Variants of a helical minibinder against HapK

The starting design was a 69-residue minibinder, modelled with two helices lying against the bacterial REDY-like protein HapK.

Target sequence: MSDIVFFLTTLHSEEVREAYETWVKEVDQPLADNLPGVDRYRVVRLSGPVMDGVALPTYSYIEIIELSDLELYKQSIATAPPDFFDQFRSYIADFDAVAGTVVQ

Starting binder sequence: SMKEYLEKIIRRNKMRLGWMYEMYVGIIEINKKKGASEEDIKELRRLFGKILRKQVRKIEDLVEELAKQ

Backbone model:
């Protein structure tokens, strides 16, 4: 049974958006494609409302991380190189993270 | 140019290989500290070795492509 991890992220400002997305394509995604315990990694730009009258969250992106092994994934994150995390935080001001399982 | 593009991509792939190696060493150490069996450690090394060799092959393919430019 596979878990899914979500990271809900907020950019420092709109000024870093283009550089962040380039970094995602050239650095983040290729690393994530080789992370132990990860089946699939996607970074989704949140674009706008779907339903009238429903409040929008203030997040900029959602990272959707499908896992084959949650414990191995946690170890991968814990051992991530400091300069990778520093690069990420240069674009991302704040984030929330949660793991879940598909209800079926 | 194509040469400059390939040189940039090769450099990035080499950096990624180094990052992957450091992460795998760290994961092995975490599992040793948690009391993982020698069999479990050997299996992790096998998994990581497979991933690392794939990355090395990717770099080798890029270097061969660069040589054609």
């Amino acid at each position: 049974m596979s878990d899914i991890v979500f990271f809900l992220t907020t950019l420092h400002s709109e000024e870093v958006r283009e550089a962040y997305e380039t970094w995602v394509k050239e650095v983040d995604q290729p690393l994530a494609d080789n992370l132990p315990g990860v089946d699939r990694y996607r970074v989704v730009r949140l674009s706008g409302p779907v339903m009238d009258g429903v409040a929008l969250p203030t997040y900029s992106y959602i990272e959707i991380i499908e896992l084959s092994d949650l414990e191995l994934y946690k170890q991968s994150i814990a051992t991530a190189p400091p300069d990778f995390f520093d690069q990420f935080r240069s674009y991302i001001a704040d984030f929330d993270a949660v793991a879940g399982t598909v209800v079926q | 140019s194509m040469k400059e593009y390939l040189e940039k991509i090769i450099r990035r792939n080499k950096m990624r290989l180094g990052w992957m190696y450091e992460m795998y060493v760290g994961i092995i150490e975490i599992n040793k500290k948690k009391g993982a069996s020698e069999e479990d450690i050997k299996e992790l090394r096998r998994l990581f070795g497979k991933i690392l060799r794939k990355q090395v092959r990717k770099i080798e393919d890029l270097v061969e492509e660069l040589a054609k430019q």

All structures and effects described here came from computational prediction, and none was confirmed by experiment.

The binder's first helix made most of the interface. At one end, R12 formed a salt bridge with target E26, and R16 lay against target P30 and L31. In the middle, W19 sat among target V27, P81, D83 and F84, M20 and Y24 met target N34, and M23 reached target L35, S76 and T79 through P81. Farther along, I27, I30 and N31 gathered around target Q75, and K34 paired with target E71. From the second helix, F48 touched target P36 and I51 touched target N34.

The first design carried G26R, a predicted loss against the start. Glycine in the first helix had only grazed target T79, whereas arginine rested against it. The added contact does not explain the result, though confining a long, charged side chain without an acidic partner may have been costly.

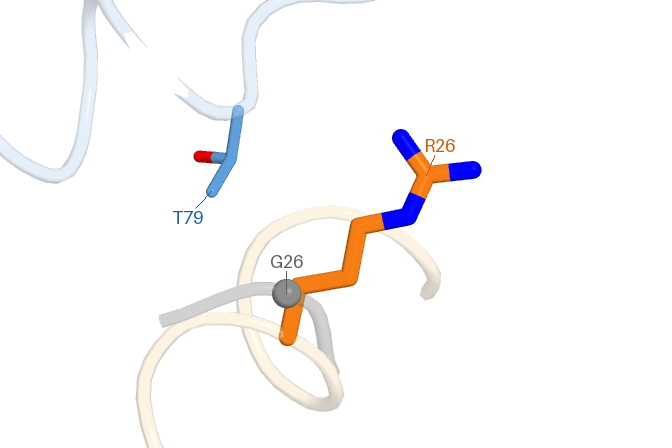
G26R is shown beside target T79, with the old side chain in gray, the new one in orange and target residues in blue. Throughout, dashed lines are the polar contacts of just the one model drawn; some don't hold up in repeat predictions, and the text doesn't count them.

With W19Y, computed binding went down sharply. Tryptophan had spanned target V27, P81, D83 and F84, and the tyrosine variant could not be placed reliably on the target. A smaller ring with a polar hydroxyl probably covered this largely hydrophobic patch less well.

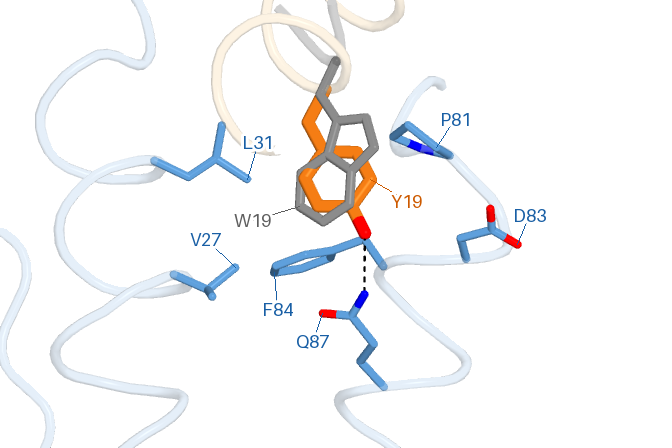
W19Y is shown with target V27, L31, P81, D83, F84 and Q87.

L44S, in the second helix, gave a large predicted loss. Leucine had only brushed target L72, yet the serine variant had no dependable binding arrangement. So slight a contact hardly accounts for this, and leucine may instead have helped hold the binder's helices together.

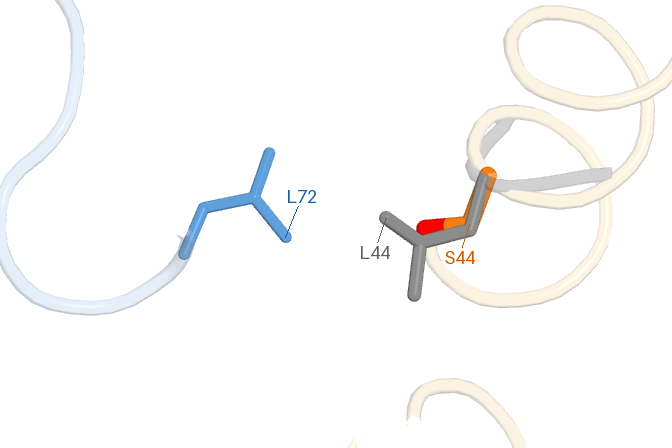
L44S is shown near target L72, with the variant overlaid on the earlier design's pose.

The predicted effect of Q55R was negative. Both side chains only skimmed target N34 from the second helix, and binder I27 gained a contact with target L72. These contacts offer no clear reason for the decline.

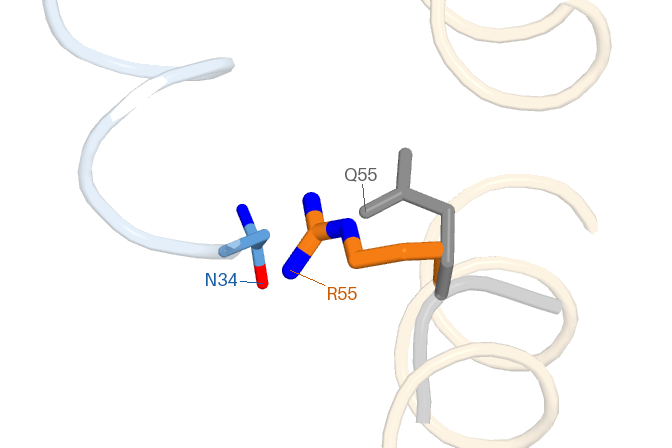
Q55R is shown with target N34.

N31H sent computed binding far down. Asparagine had hydrogen-bonded to target Q75, and with histidine the binder's placement became uncertain. Histidine can also form hydrogen bonds, but its ring probably did not reproduce the fit of the small amide.

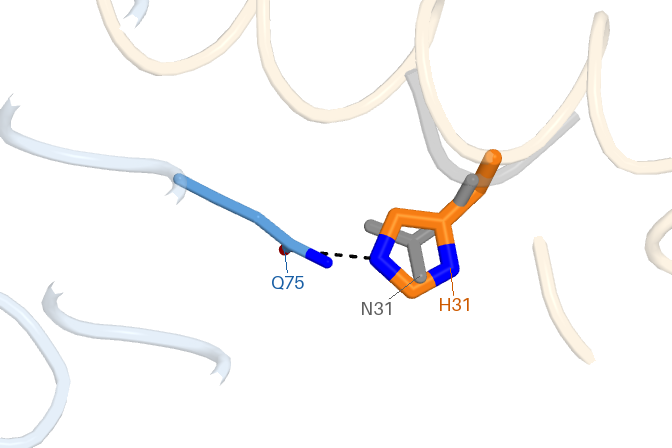
N31H is shown with target Q75.

R16M left computed binding about the same, and the start remained the running best. Methionine lay against target P30 and L31 as arginine had, while binder W19 added target Q87 and binder I27 added target S76. This suggests that position 16 relied more on its nonpolar stretch than on its charge.

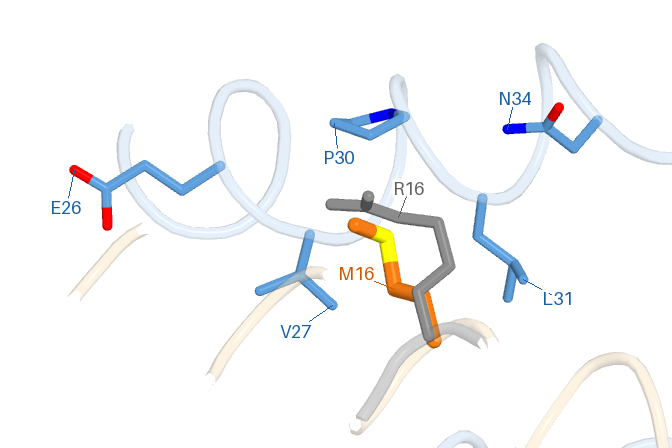
R16M is shown with target E26, V27, P30, L31 and N34.

F48Y had an essentially neutral predicted effect and was not kept. Either ring rested on target P36. Binder Y24 lost its hydrogen bond to the target N34 backbone and its contact with P36, while binder W19, E22 and I27 picked up target Q87, P81 and L72, respectively. These shifts may have cancelled out.

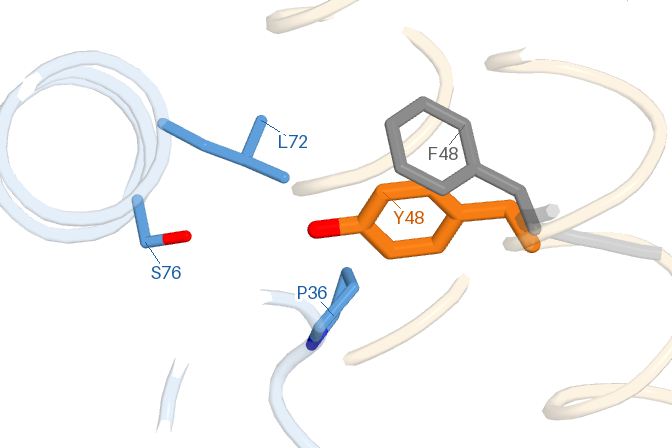
F48Y is shown with target P36, L72 and S76.

I30A produced a large predicted loss. Isoleucine had leaned on target Q75, and the alanine variant found no convincing position on the target. Alanine suits a helix well, so the likelier cause was the missing bulk against the glutamine.

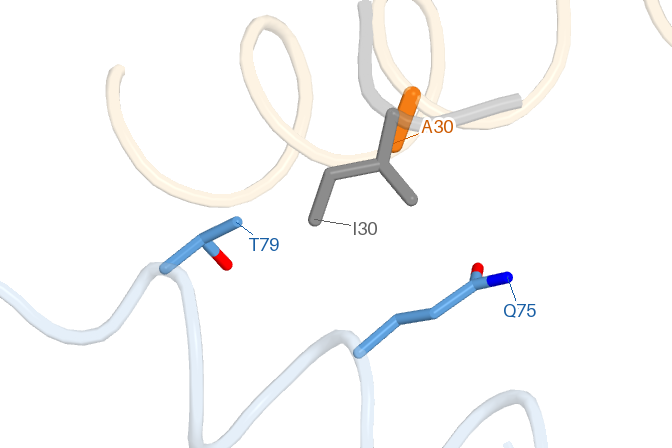
I30A is shown with target Q75 and T79.

With I51A, computed binding went up, and this design became the running best. Isoleucine had pressed against target N34, which alanine scarcely reached. Binder M23 and I27 both gained target P36, and I27 also gained target S76, although M23 let go of target A80. Less bulk on the second helix may have let the first settle closer to the target loop carrying P36.

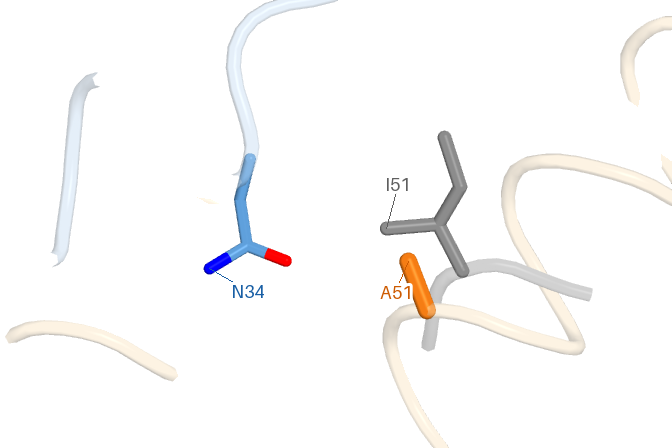
I51A is shown with target N34.

Adding W19Y/M23G/F48V to the I51A design caused a large predicted loss. No reliable complex emerged. In the running best, W19 had filled its hydrophobic patch and hydrogen-bonded to target D83, M23 had touched target L35, P36 and S76, and F48 had covered target P36. All three side chains shrank, and glycine also tends to loosen a helix. W19Y had already been damaging alone, but the shares of the three mutations could not be separated.

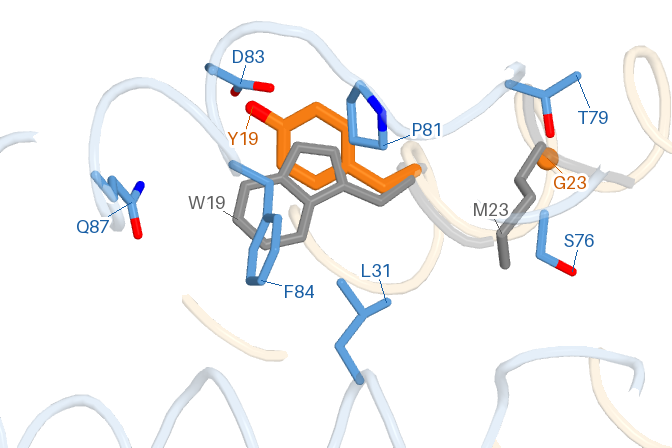
W19Y and M23G are shown with target L31, S76, T79, P81, D83, F84 and Q87, with the variant overlaid on the earlier design's pose.

I9F/R12I/R16I brought a large predicted gain and joined I51A in the running best. Position 9 had lacked a stable target contact, but phenylalanine reached target E26. I12 stayed against that glutamate without the salt bridge, which binder K8 now supplied. I16 kept target L31 while giving up target P30 and a hydrogen bond to the E26 backbone. Binder M15 also gained target V27, and binder E22 gained target P81. Compact nonpolar surface plausibly suited this target helix better than two flexible arginines, though no single mutation could be credited.

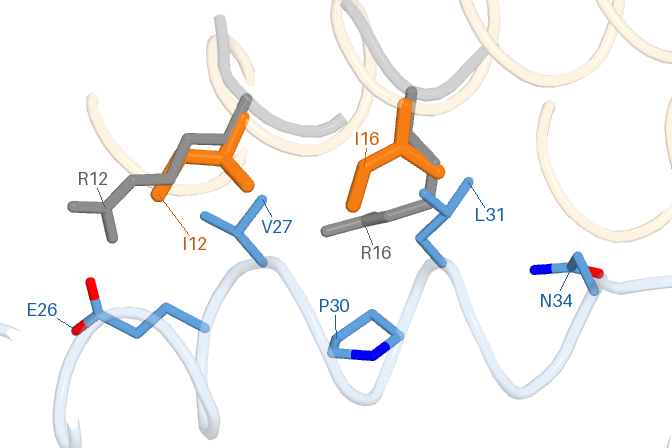
R16I and R12I are shown with target E26, V27, P30, L31 and N34.

For F9R/I27L/A51L, the predicted effect against the new running best was strongly negative. R9 made no lasting contact where phenylalanine had met target E26, despite its complementary charge. L27 kept target P36 and Q75 but lost S76, and L51, like alanine, only grazed target N34. Binder I30 gained target T79, but M23 lost its backbone hydrogen bond to that residue and binder E22 left target P81. The cost may have been spread over several sites.

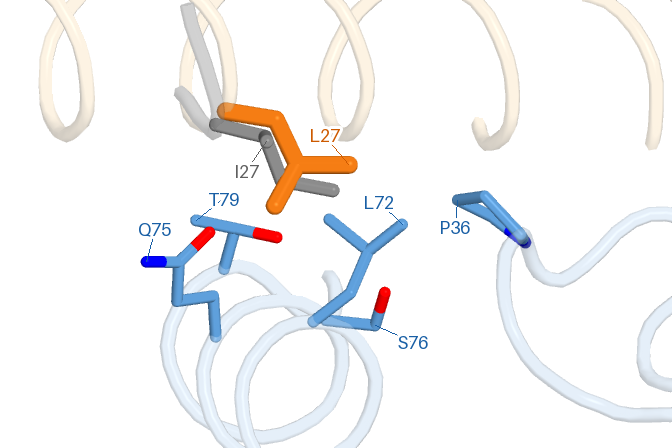
I27L is shown with target P36, L72, Q75, S76 and T79.

Computed binding fell steeply with I12Y/I16K/Q55L. Y12 added target V27 to its E26 contact, and K16 extended beyond target L31 to V27 and P30 and hydrogen-bonded to the E26 backbone. L55 lost the faint contact with target N34. Elsewhere, binder M20 gained target L31 as W19 lost it, and binder I27 traded target P36 for L72. The longer side chains touched more of the target but may have displaced the center of the interface.

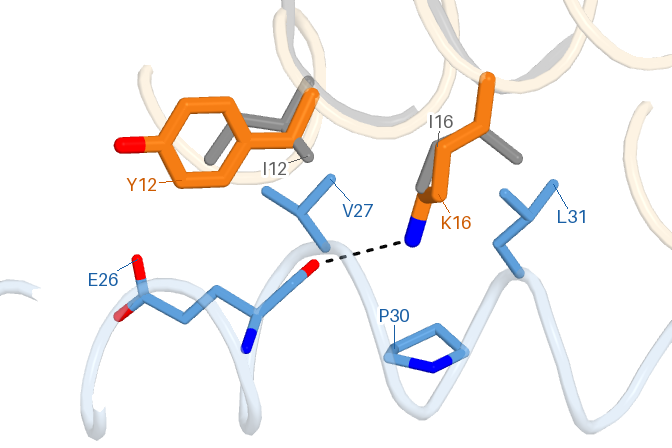
I16K and I12Y are shown with target E26, V27, P30 and L31.

M15S/I30N/F48I was a large predicted loss. S15 no longer held target V27, N30 left target Q75 and merely brushed T79, and I48 lost target P36. New contacts appeared, including binder K54 with target N34, but W19 lost target L31, I27 lost target P36, and K34 lost its salt bridge to target E71. Stripping nonpolar surface from three separate sites probably loosened the whole fit.

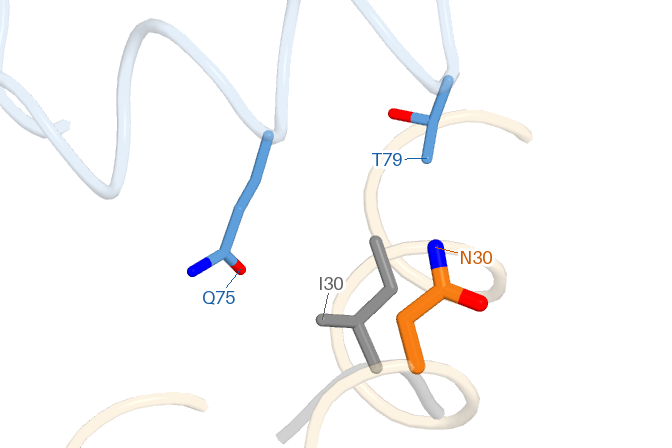
I30N is shown with target Q75 and T79.

M20I had a positive predicted effect and was carried forward. Methionine had touched target N34, and isoleucine reached target L31 as well. Binder W19 gained a hydrogen bond to target D83, I27 gained target L72, and L47 gained target P36. In exchange, binder M23 lost its contacts with target S76 and T79, and Y24 lost its hydrogen bond to target N34. The stiffer, branched side chain may have fitted more snugly against this turn of the target helix.

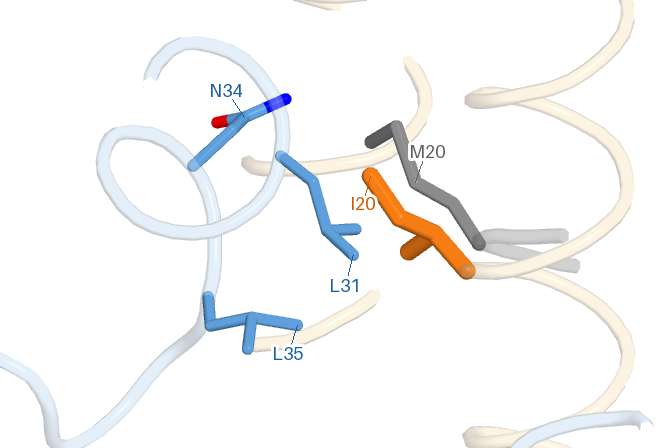
M20I is shown with target L31, N34 and L35.

N31S lowered computed binding greatly relative to that running best. Asparagine had still been hydrogen-bonded to target Q75, and the serine variant had no well-defined placement. Serine was probably too short to make the bond. Together with N31H, this suggests that the amide's length and geometry mattered beyond polarity alone.

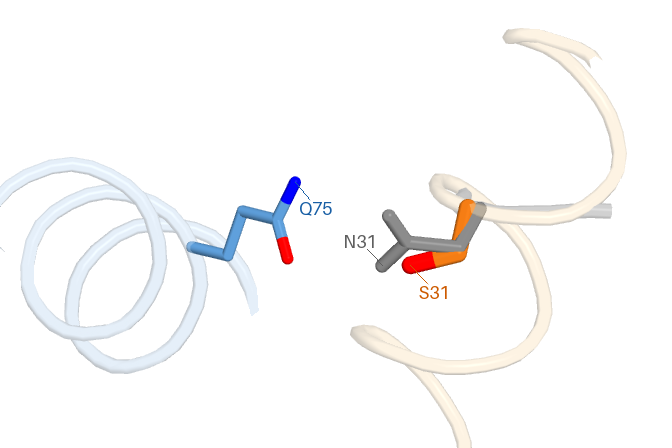
N31S is shown with target Q75, with the variant overlaid on the earlier design's pose.

The best design overall carried I9F/R12I/R16I/M20I/I51A, a large predicted gain over the start, and its interface was modelled with confidence.

Final binder sequence: SMKEYLEKFIRINKMILGWIYEMYVGIIEINKKKGASEEDIKELRRLFGKALRKQVRKIEDLVEELAKQ

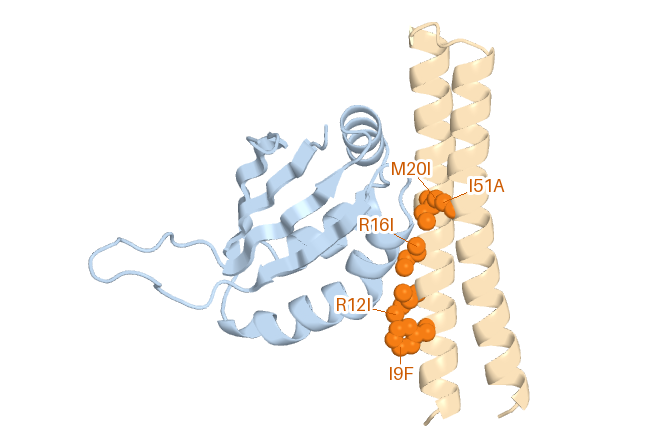
The final complex is shown with the target in pale blue, the binder in pale orange and the side chains that differ from the start as orange spheres.

The predictions favored a largely nonpolar helical face centered on binder W19, which lay among target V27, L31, P81, F84 and Q87 and hydrogen-bonded to D83. Along the target stretch from E26 to N34, they favored binder F9, I12 and I16 as a group, together with isoleucine at position 20. Around target Q75, they favored the bulk of binder I30 and the amide of N31, with I27 alongside. Binder K8 and K34 flanked this face with salt bridges to target E26 and E71, though neither was varied. On the second helix, the preferred residues were leucine at 44, a small side chain at 51 and probably an aromatic ring at 48 over target P36.

The predictions argued against shrinking binder W19 or I30, replacing N31 with histidine or serine, and putting serine at 44 or arginine at 26 or 55. They also disfavored combinations that stripped nonpolar surface or placed tyrosine and lysine at 12 and 16, even where new contacts appeared.